# Tuning a minibinder against an NlpC/P60 domain

The target was an NlpC/P60 domain-containing protein from Enterobacterales.

Target sequence: MTKDEFIRRAVGLPWVDRACNWRAMDCWGVVVMYFRYVYGEELPCVEGYSTGERTIIDGFQGQIQNGKWREVTTPSGDCIAFMLFKNGIASHVGVVVDEQYVLHAAGDAQTEGQVRCDRLDLFRRFHRGEMRFYRYEGCRCW

Starting minibinder: DILNNFTKEQKEEIKKIIEKYGLEGYPPPSLILGYPYKGKLYSKNKNIKPSPEAIKEIKKFLDKVVKELQ

Predicted structure:
Amino acid sequence: MTKDEFIRRAVGLPWVDRACNWRAMDCWGVVVMYFRYVYGEELPCVEGYSTGERTIIDGFQGQIQNGKWREVTTPSGDCIAFMLFKNGIASHVGVVVDEQYVLHAAGDAQTEGQVRCDRLDLFRRFHRGEMRFYRYEGCRCW
Amino acid sequence: DILNNFTKEQKEEIKKIIEKYGLEGYPPPSLILGYPYKGKLYSKNKNIKPSPEAIKEIKKFLDKVVKELQ
Repeated sequence: MTKDEFIRRAVGLPWVDRACNWRAMDCWGVVVMYFRYVYGEELPCVEGYSTGERTIIDGFQGQIQNGKWREVTTPSGDCIAFMLFKNGIASHVGVVVDEQYVLHAAGDAQTEGQVRCDRLDLFRRFHRGEMRFYRYEGCRCW
Repeated sequence: DILNNFTKEQKEEIKKIIEKYGLEGYPPPSLILGYPYKGKLYSKNKNIKPSPEAIKEIKKFLDKVVKELQ
């Protein structure tokens, strides 16, 4: 699936906690679906994924610590994820597309959320937290 | 929401662009404003295809917003 085809199909899908399908996605679900359909890469299972976005973020941090993802300064090339920190606390994940966009699902129990494709330059200026970028080391599309 | 970071003037400008090109049937303006990947405007309303002119004007607006935030 091309990046364009994925984004057109995914944008506007509802955010649903723990969803990872073509009807709904949460923040990690977007990352999993994008890598699966665009890169042909099945990301490692997040063990203990049973409750909330916090468990997903802990799982992703564990994958980074186990060397599945390498931190990069510039989010160039393919297979790039980002993590958003607010007040030193990791709070959100998504995919960087062509160094220029972020594809992510933003939502919580109080707000109706959905999959969005935002310009990276606007996204990082509008969010007052720190963004960090990671390249998946299992990606064969380099 | 990302629109909370726009000034009143910026919100009015994008509202006028949406009205000019008949894009009111799209999801909320915040959804439209974030999504011109490779000059295409994506929304969950697949029955509305904005013109190339509309997409260019939205991109110009967003480029101006980025410069004002620097």

All structures and effects on binding described here were computed, not measured.

## 1. K44R

In the presence of K44R, predicted binding appeared unaffected. Binder K44, in a loop, lay against target G12, and arginine kept that contact while adding a hydrogen bond to the G12 backbone. Binder Y35, however, lost its main-chain hydrogen bond to target C117, perhaps cancelling the gain. The template stayed.

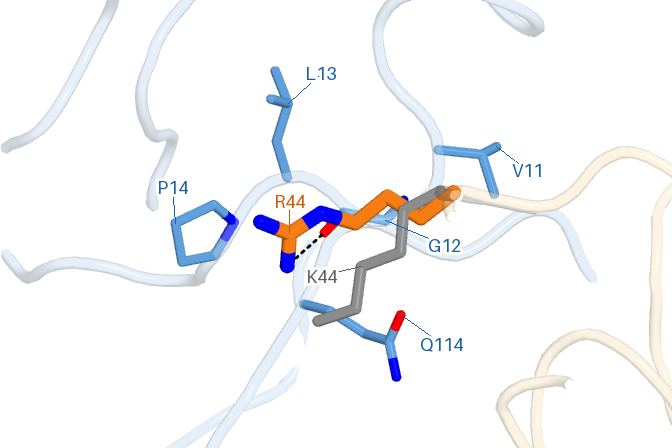
K44R near target G12 and Q114, with the old side chain gray, the new one orange and target residues blue. Dashes in these pictures mark polar contacts in a single prediction; the discussion ignores those that don't recur across predictions.

## 2. K59E

With K59E in place, the target was predicted to be engaged better, and this variant became the template. Both side chains, on binder helix 3, only grazed target R119, but replacing a positive charge with a negative one beside an arginine plausibly helped. Binder K38 also gained a salt bridge to target D98.

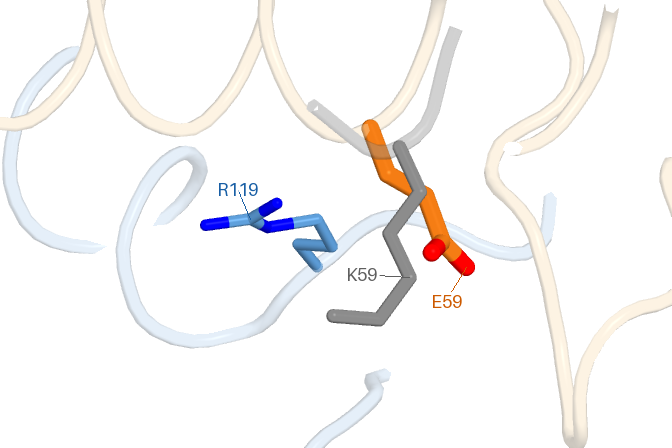
K59E beside target R119.

## 3. E59D

The modelled grip of the E59D variant loosened, so glutamate stayed. Aspartate actually made a salt bridge and a backbone hydrogen bond with target R119. Elsewhere, though, binder Y42 lost target D4 and R8, and binder K44 left target G12. Pairing through the shorter side chain may have come at the expense of those loop contacts.

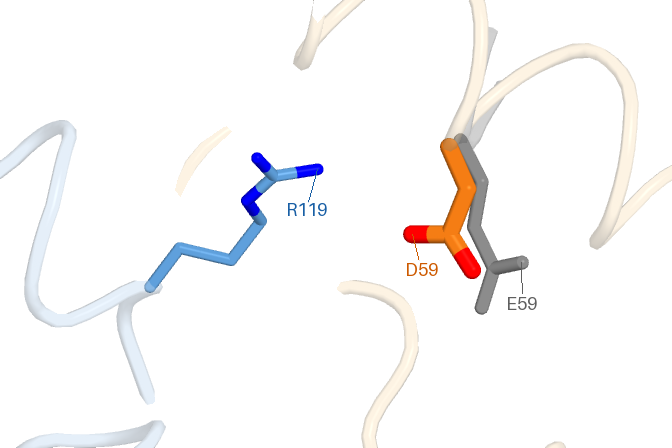
E59D beside target R119.

## 4. Q70E

In the presence of Q70E, computed binding was essentially unchanged. The binder's C-terminal residue went from brushing target R125 to forming a salt bridge with it. An ion pair at a probably mobile chain end may be worth little, and the mutation was not kept.

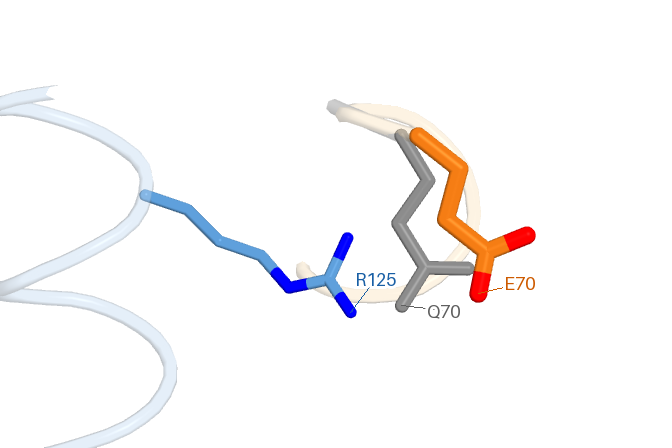
Q70E beside target R125.

## 5. N5E, Y37K and K44F

With N5E, Y37K and K44F in place, predicted engagement was far worse, and the variant was dropped. No reliable pose emerged. In the template, binder N5 had rested on target F126 and K44 on target G12, while Y37 covered target I7, V97 and Y101 and hydrogen-bonded to D98. Losing that ring is a plausible cause, but the mutations were not separated.

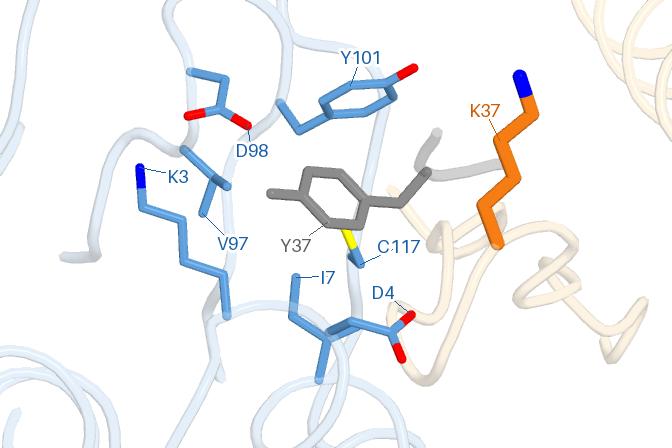
Y37K laid onto the template's pose, among target residues including I7, V97, D98 and Y101.

## 6. E59F

The predicted grip of the E59F variant weakened, and the template stood. Phenylalanine, like glutamate, hardly reached target R119, and it offered no complementary charge. Binder P36 also lost a backbone hydrogen bond to target Y101.

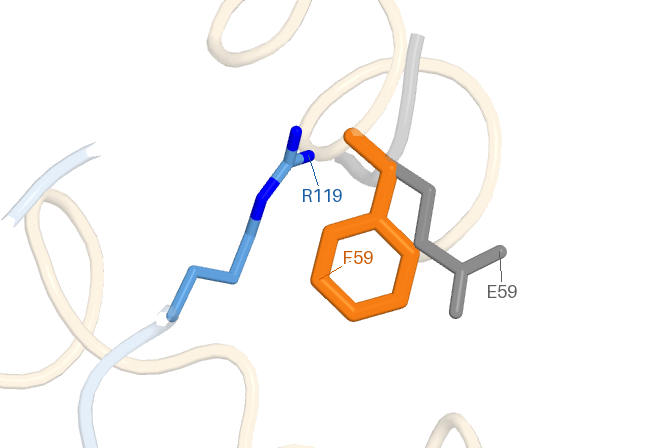
E59F beside target R119.

## 7. N5R

In the presence of N5R, modelled binding appeared diminished, so it was set aside. Arginine preserved this loop position's packing on target F126 and added a hydrogen bond to that residue's backbone. The contacts did not explain the decline.

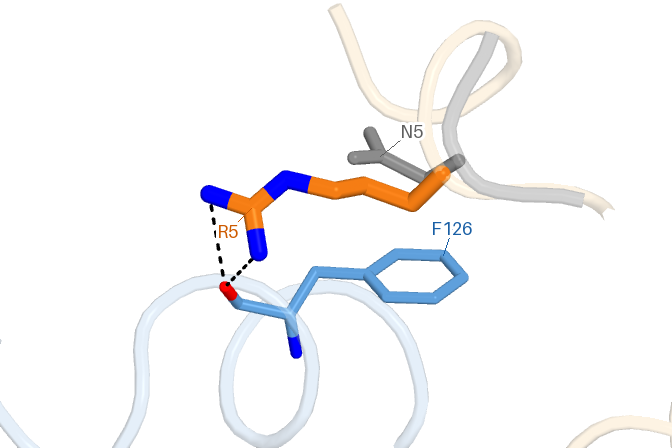
N5R beside target F126.

## 8. N5K, P28S and P36F

With N5K, P28S and P36F in place, predicted engagement improved, and all three entered the template. Binder K5 still lay on target F126, despite approaching the like-charged target K86, and position 28 made no lasting contact either way. F36 gave up proline's backbone hydrogen bond to target Y101, only skimming Y101 and C117.

The neighbouring loop residues changed partners: binder Y37 and K38 switched their polar contacts from target D98 to D4, and Y37 traded packing on target V97 for C117. That may have helped, though no single mutation could be credited.

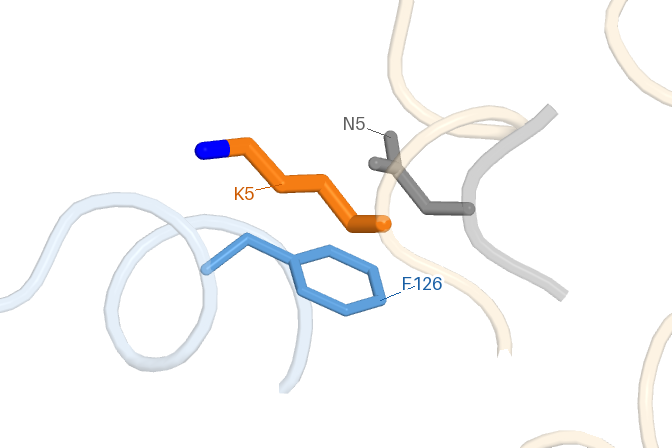
N5K beside target F126.

## 9. K44R

The modelled grip of the K44R variant on this newer background neither tightened nor loosened, and lysine stayed. Arginine kept target G12, exchanged Q114 for L13 and hydrogen-bonded to the R9 backbone, apparently an even trade.

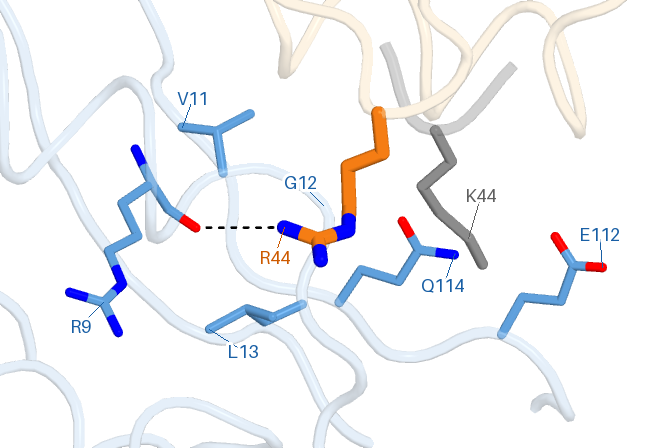
K44R near target R9, G12, L13 and Q114.

## 10. D63G

In the presence of D63G, predicted binding fell, and aspartate was retained. Binder D63 had formed a salt bridge from helix 3 to target R119, which glycine could not replace. Glycine also tends to destabilize helices, so both effects may have contributed.

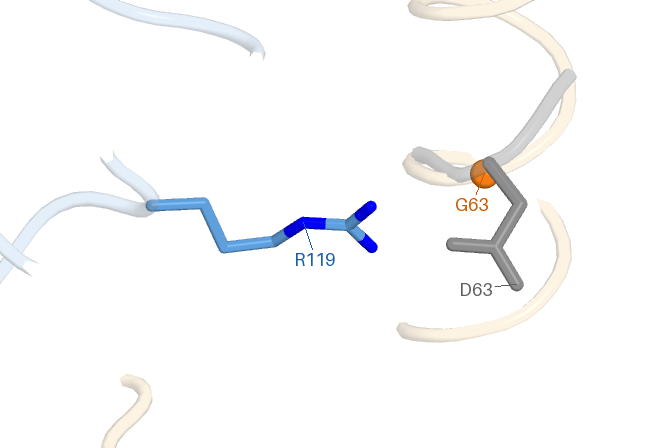
D63G beside target R119.

## 11. L33H, Y37R and V65I

With L33H, Y37R and V65I in place, computed engagement was far worse, and the template was unchanged. The variant found no dependable pose. Binder L33 had skirted target R116 through D118, V65 had sat on target L122, and Y37 had contacted target D4, I7, Y101 and C117. Again a collapse accompanied a basic replacement for Y37, which was suggestive without isolating it.

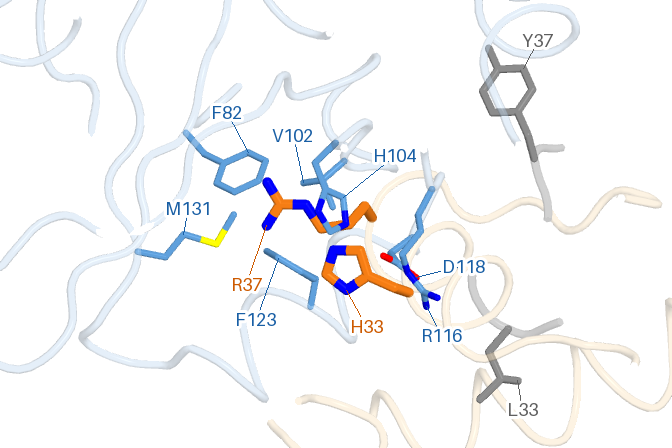
Y37R and L33H laid onto the template's pose, with target residues including H104, R116, D118 and F123.

## 12. I2E, F36L and K44R

The predicted grip of the I2E, F36L and K44R variant tightened, making it the template. Near the binder's N-terminus, glutamate gave up isoleucine's packing on target L122 and F126 for glancing contacts that included R116, a plausible partner for an acid. L36 stayed as peripheral as F36. R44 hydrogen-bonded to the backbones of target R9 and V11 and lay along G12 and L13. Since K44R alone had twice made little difference, the gain probably needed at least one companion mutation.

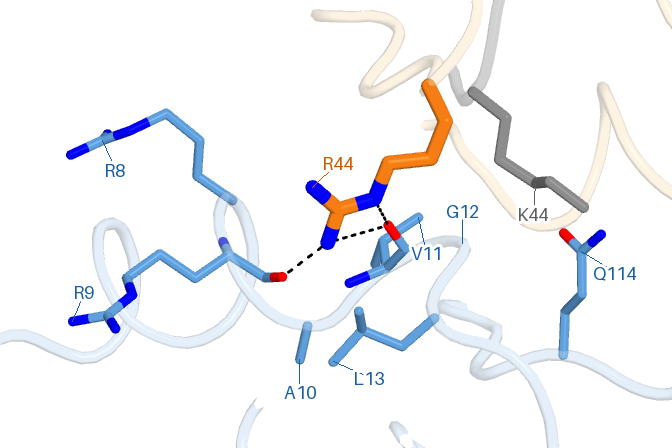
K44R near target R9, V11, G12 and L13.

## 13. E59D

In the presence of E59D, predicted binding again appeared diminished, and glutamate remained. By now binder E59 made both a salt bridge and a backbone hydrogen bond with target R119. Aspartate kept both, but binder R44 lost its packing on target L13. As before, the shorter acid seemed to cost contact elsewhere.

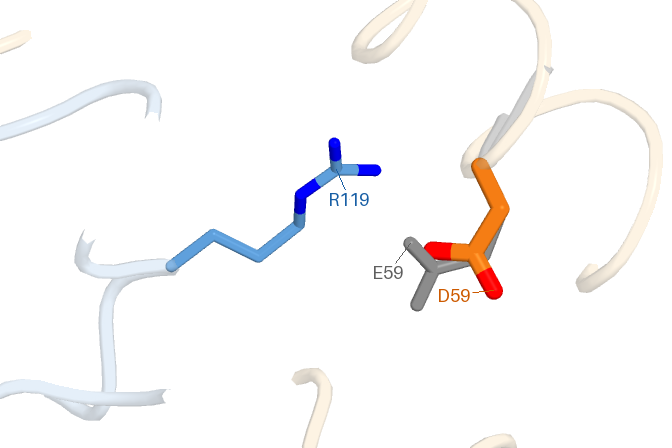
E59D beside target R119.

## 14. K5L, Y35L and L36I

With K5L, Y35L and L36I in place, modelled engagement was far worse, and none was kept. Binder positions 5 and 36 held much the same contacts. On helix 2, L35 retained target V11 and made a main-chain bond to C117, but lost tyrosine's packing on G12 and hydrogen bond to Q114. Binder R44 and L69 also lost hydrogen bonds, to target R9 and R128 respectively. Removing the tyrosine was the likeliest cause, though it was not tested alone.

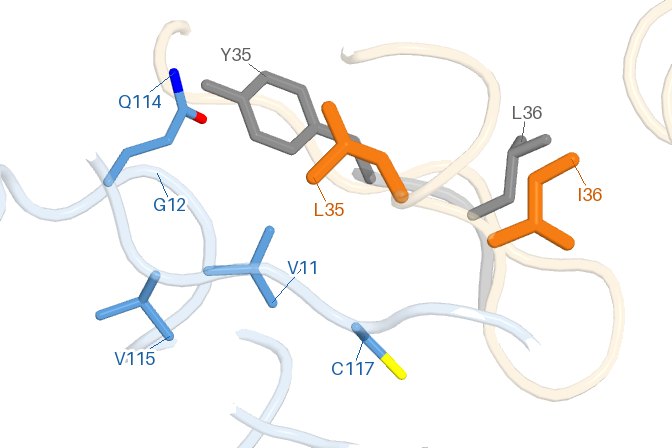
Y35L and L36I near target V11, G12, Q114 and C117.

## 15. I32L

The computed grip of the I32L variant strengthened, and it became the template. Neither side chain made lasting contact with the target. Binder K38 gained packing on target Y101, and binder D63 no longer sat close to the like-charged target D121. Leucine may have acted indirectly, by settling helix 2.

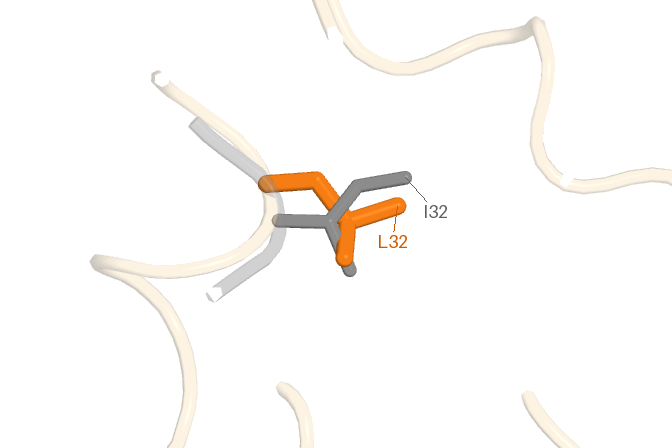
I32L, with no target residue close enough to be drawn.

## 16. P27D, E59I and V65L

In the presence of P27D, E59I and V65L, predicted binding dropped sharply, and the variant was discarded. No credible pose remained to inspect. Binder P27 had grazed target E112, so aspartate could have brought repulsion. Isoleucine could not reproduce E59's salt bridge to target R119, and leucine may have fitted target L122 less well than V65 did.

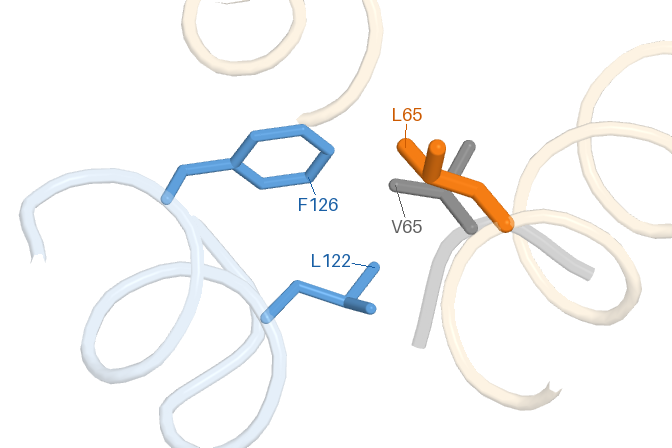
V65L near target L122 and F126.

## 17. E2I, R44K and E59K

With E2I, R44K and E59K in place, predicted engagement was far worse, and the template stood. The pose shifted, and none of the restored starting residues held a stable contact. Binder position 2 lost target R116, position 44 lost R9, V11 and L13, and position 59 lost R119. These reversions could not be weighed individually.

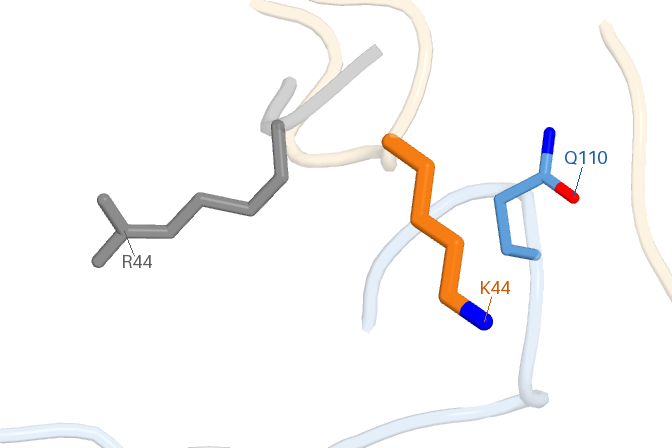
R44K near target Q110, with the template binder laid onto the variant's pose.

## What this target wants from a binder

The best design came from variant 15 and carried I2E, N5K, P28S, I32L, P36L, K44R and K59E. It was predicted to bind far better than the start, with a confidently modelled interface.

Final sequence: DELNKFTKEQKEEIKKIIEKYGLEGYPSPSLLLGYLYKGKLYSRNKNIKPSPEAIKEIEKFLDKVVKELQ

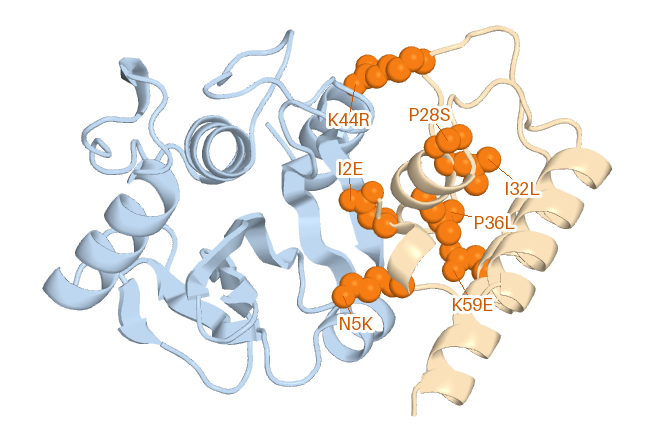
The final complex, with the target pale blue, the binder pale orange and side chains differing from the start as orange spheres.

The predictions favored acids at binder positions 59 and 63, both facing target R119, with glutamate preferred at 59. Further along helix 3, the hydrophobic L62, V65, V66 and L69 covered the target surface formed by R119, L122, R125 and F126. Binder K5 and F6 also rested on target F126, and E2 on target R116.

The models also favored keeping both central tyrosines, although each was replaced only alongside other mutations. Binder Y35 met target V11, G12 and Q114, while Y37 met D4, I7, Y101 and C117, each combining ring packing with a hydrogen bond. Around them, binder G34 paired main chains with target C117, K38 formed a salt bridge with target D4, and a long basic residue at 44 reached target R9 through L13. Leucine was preferred to isoleucine at the noncontacting binder position 32.

The predictions argued against aspartate, phenylalanine or lysine at binder position 59, glycine at 63 and arginine at 5. An extra hydrogen bond or salt bridge did not by itself improve predicted binding, so each was best judged alongside what happened across the rest of the interface.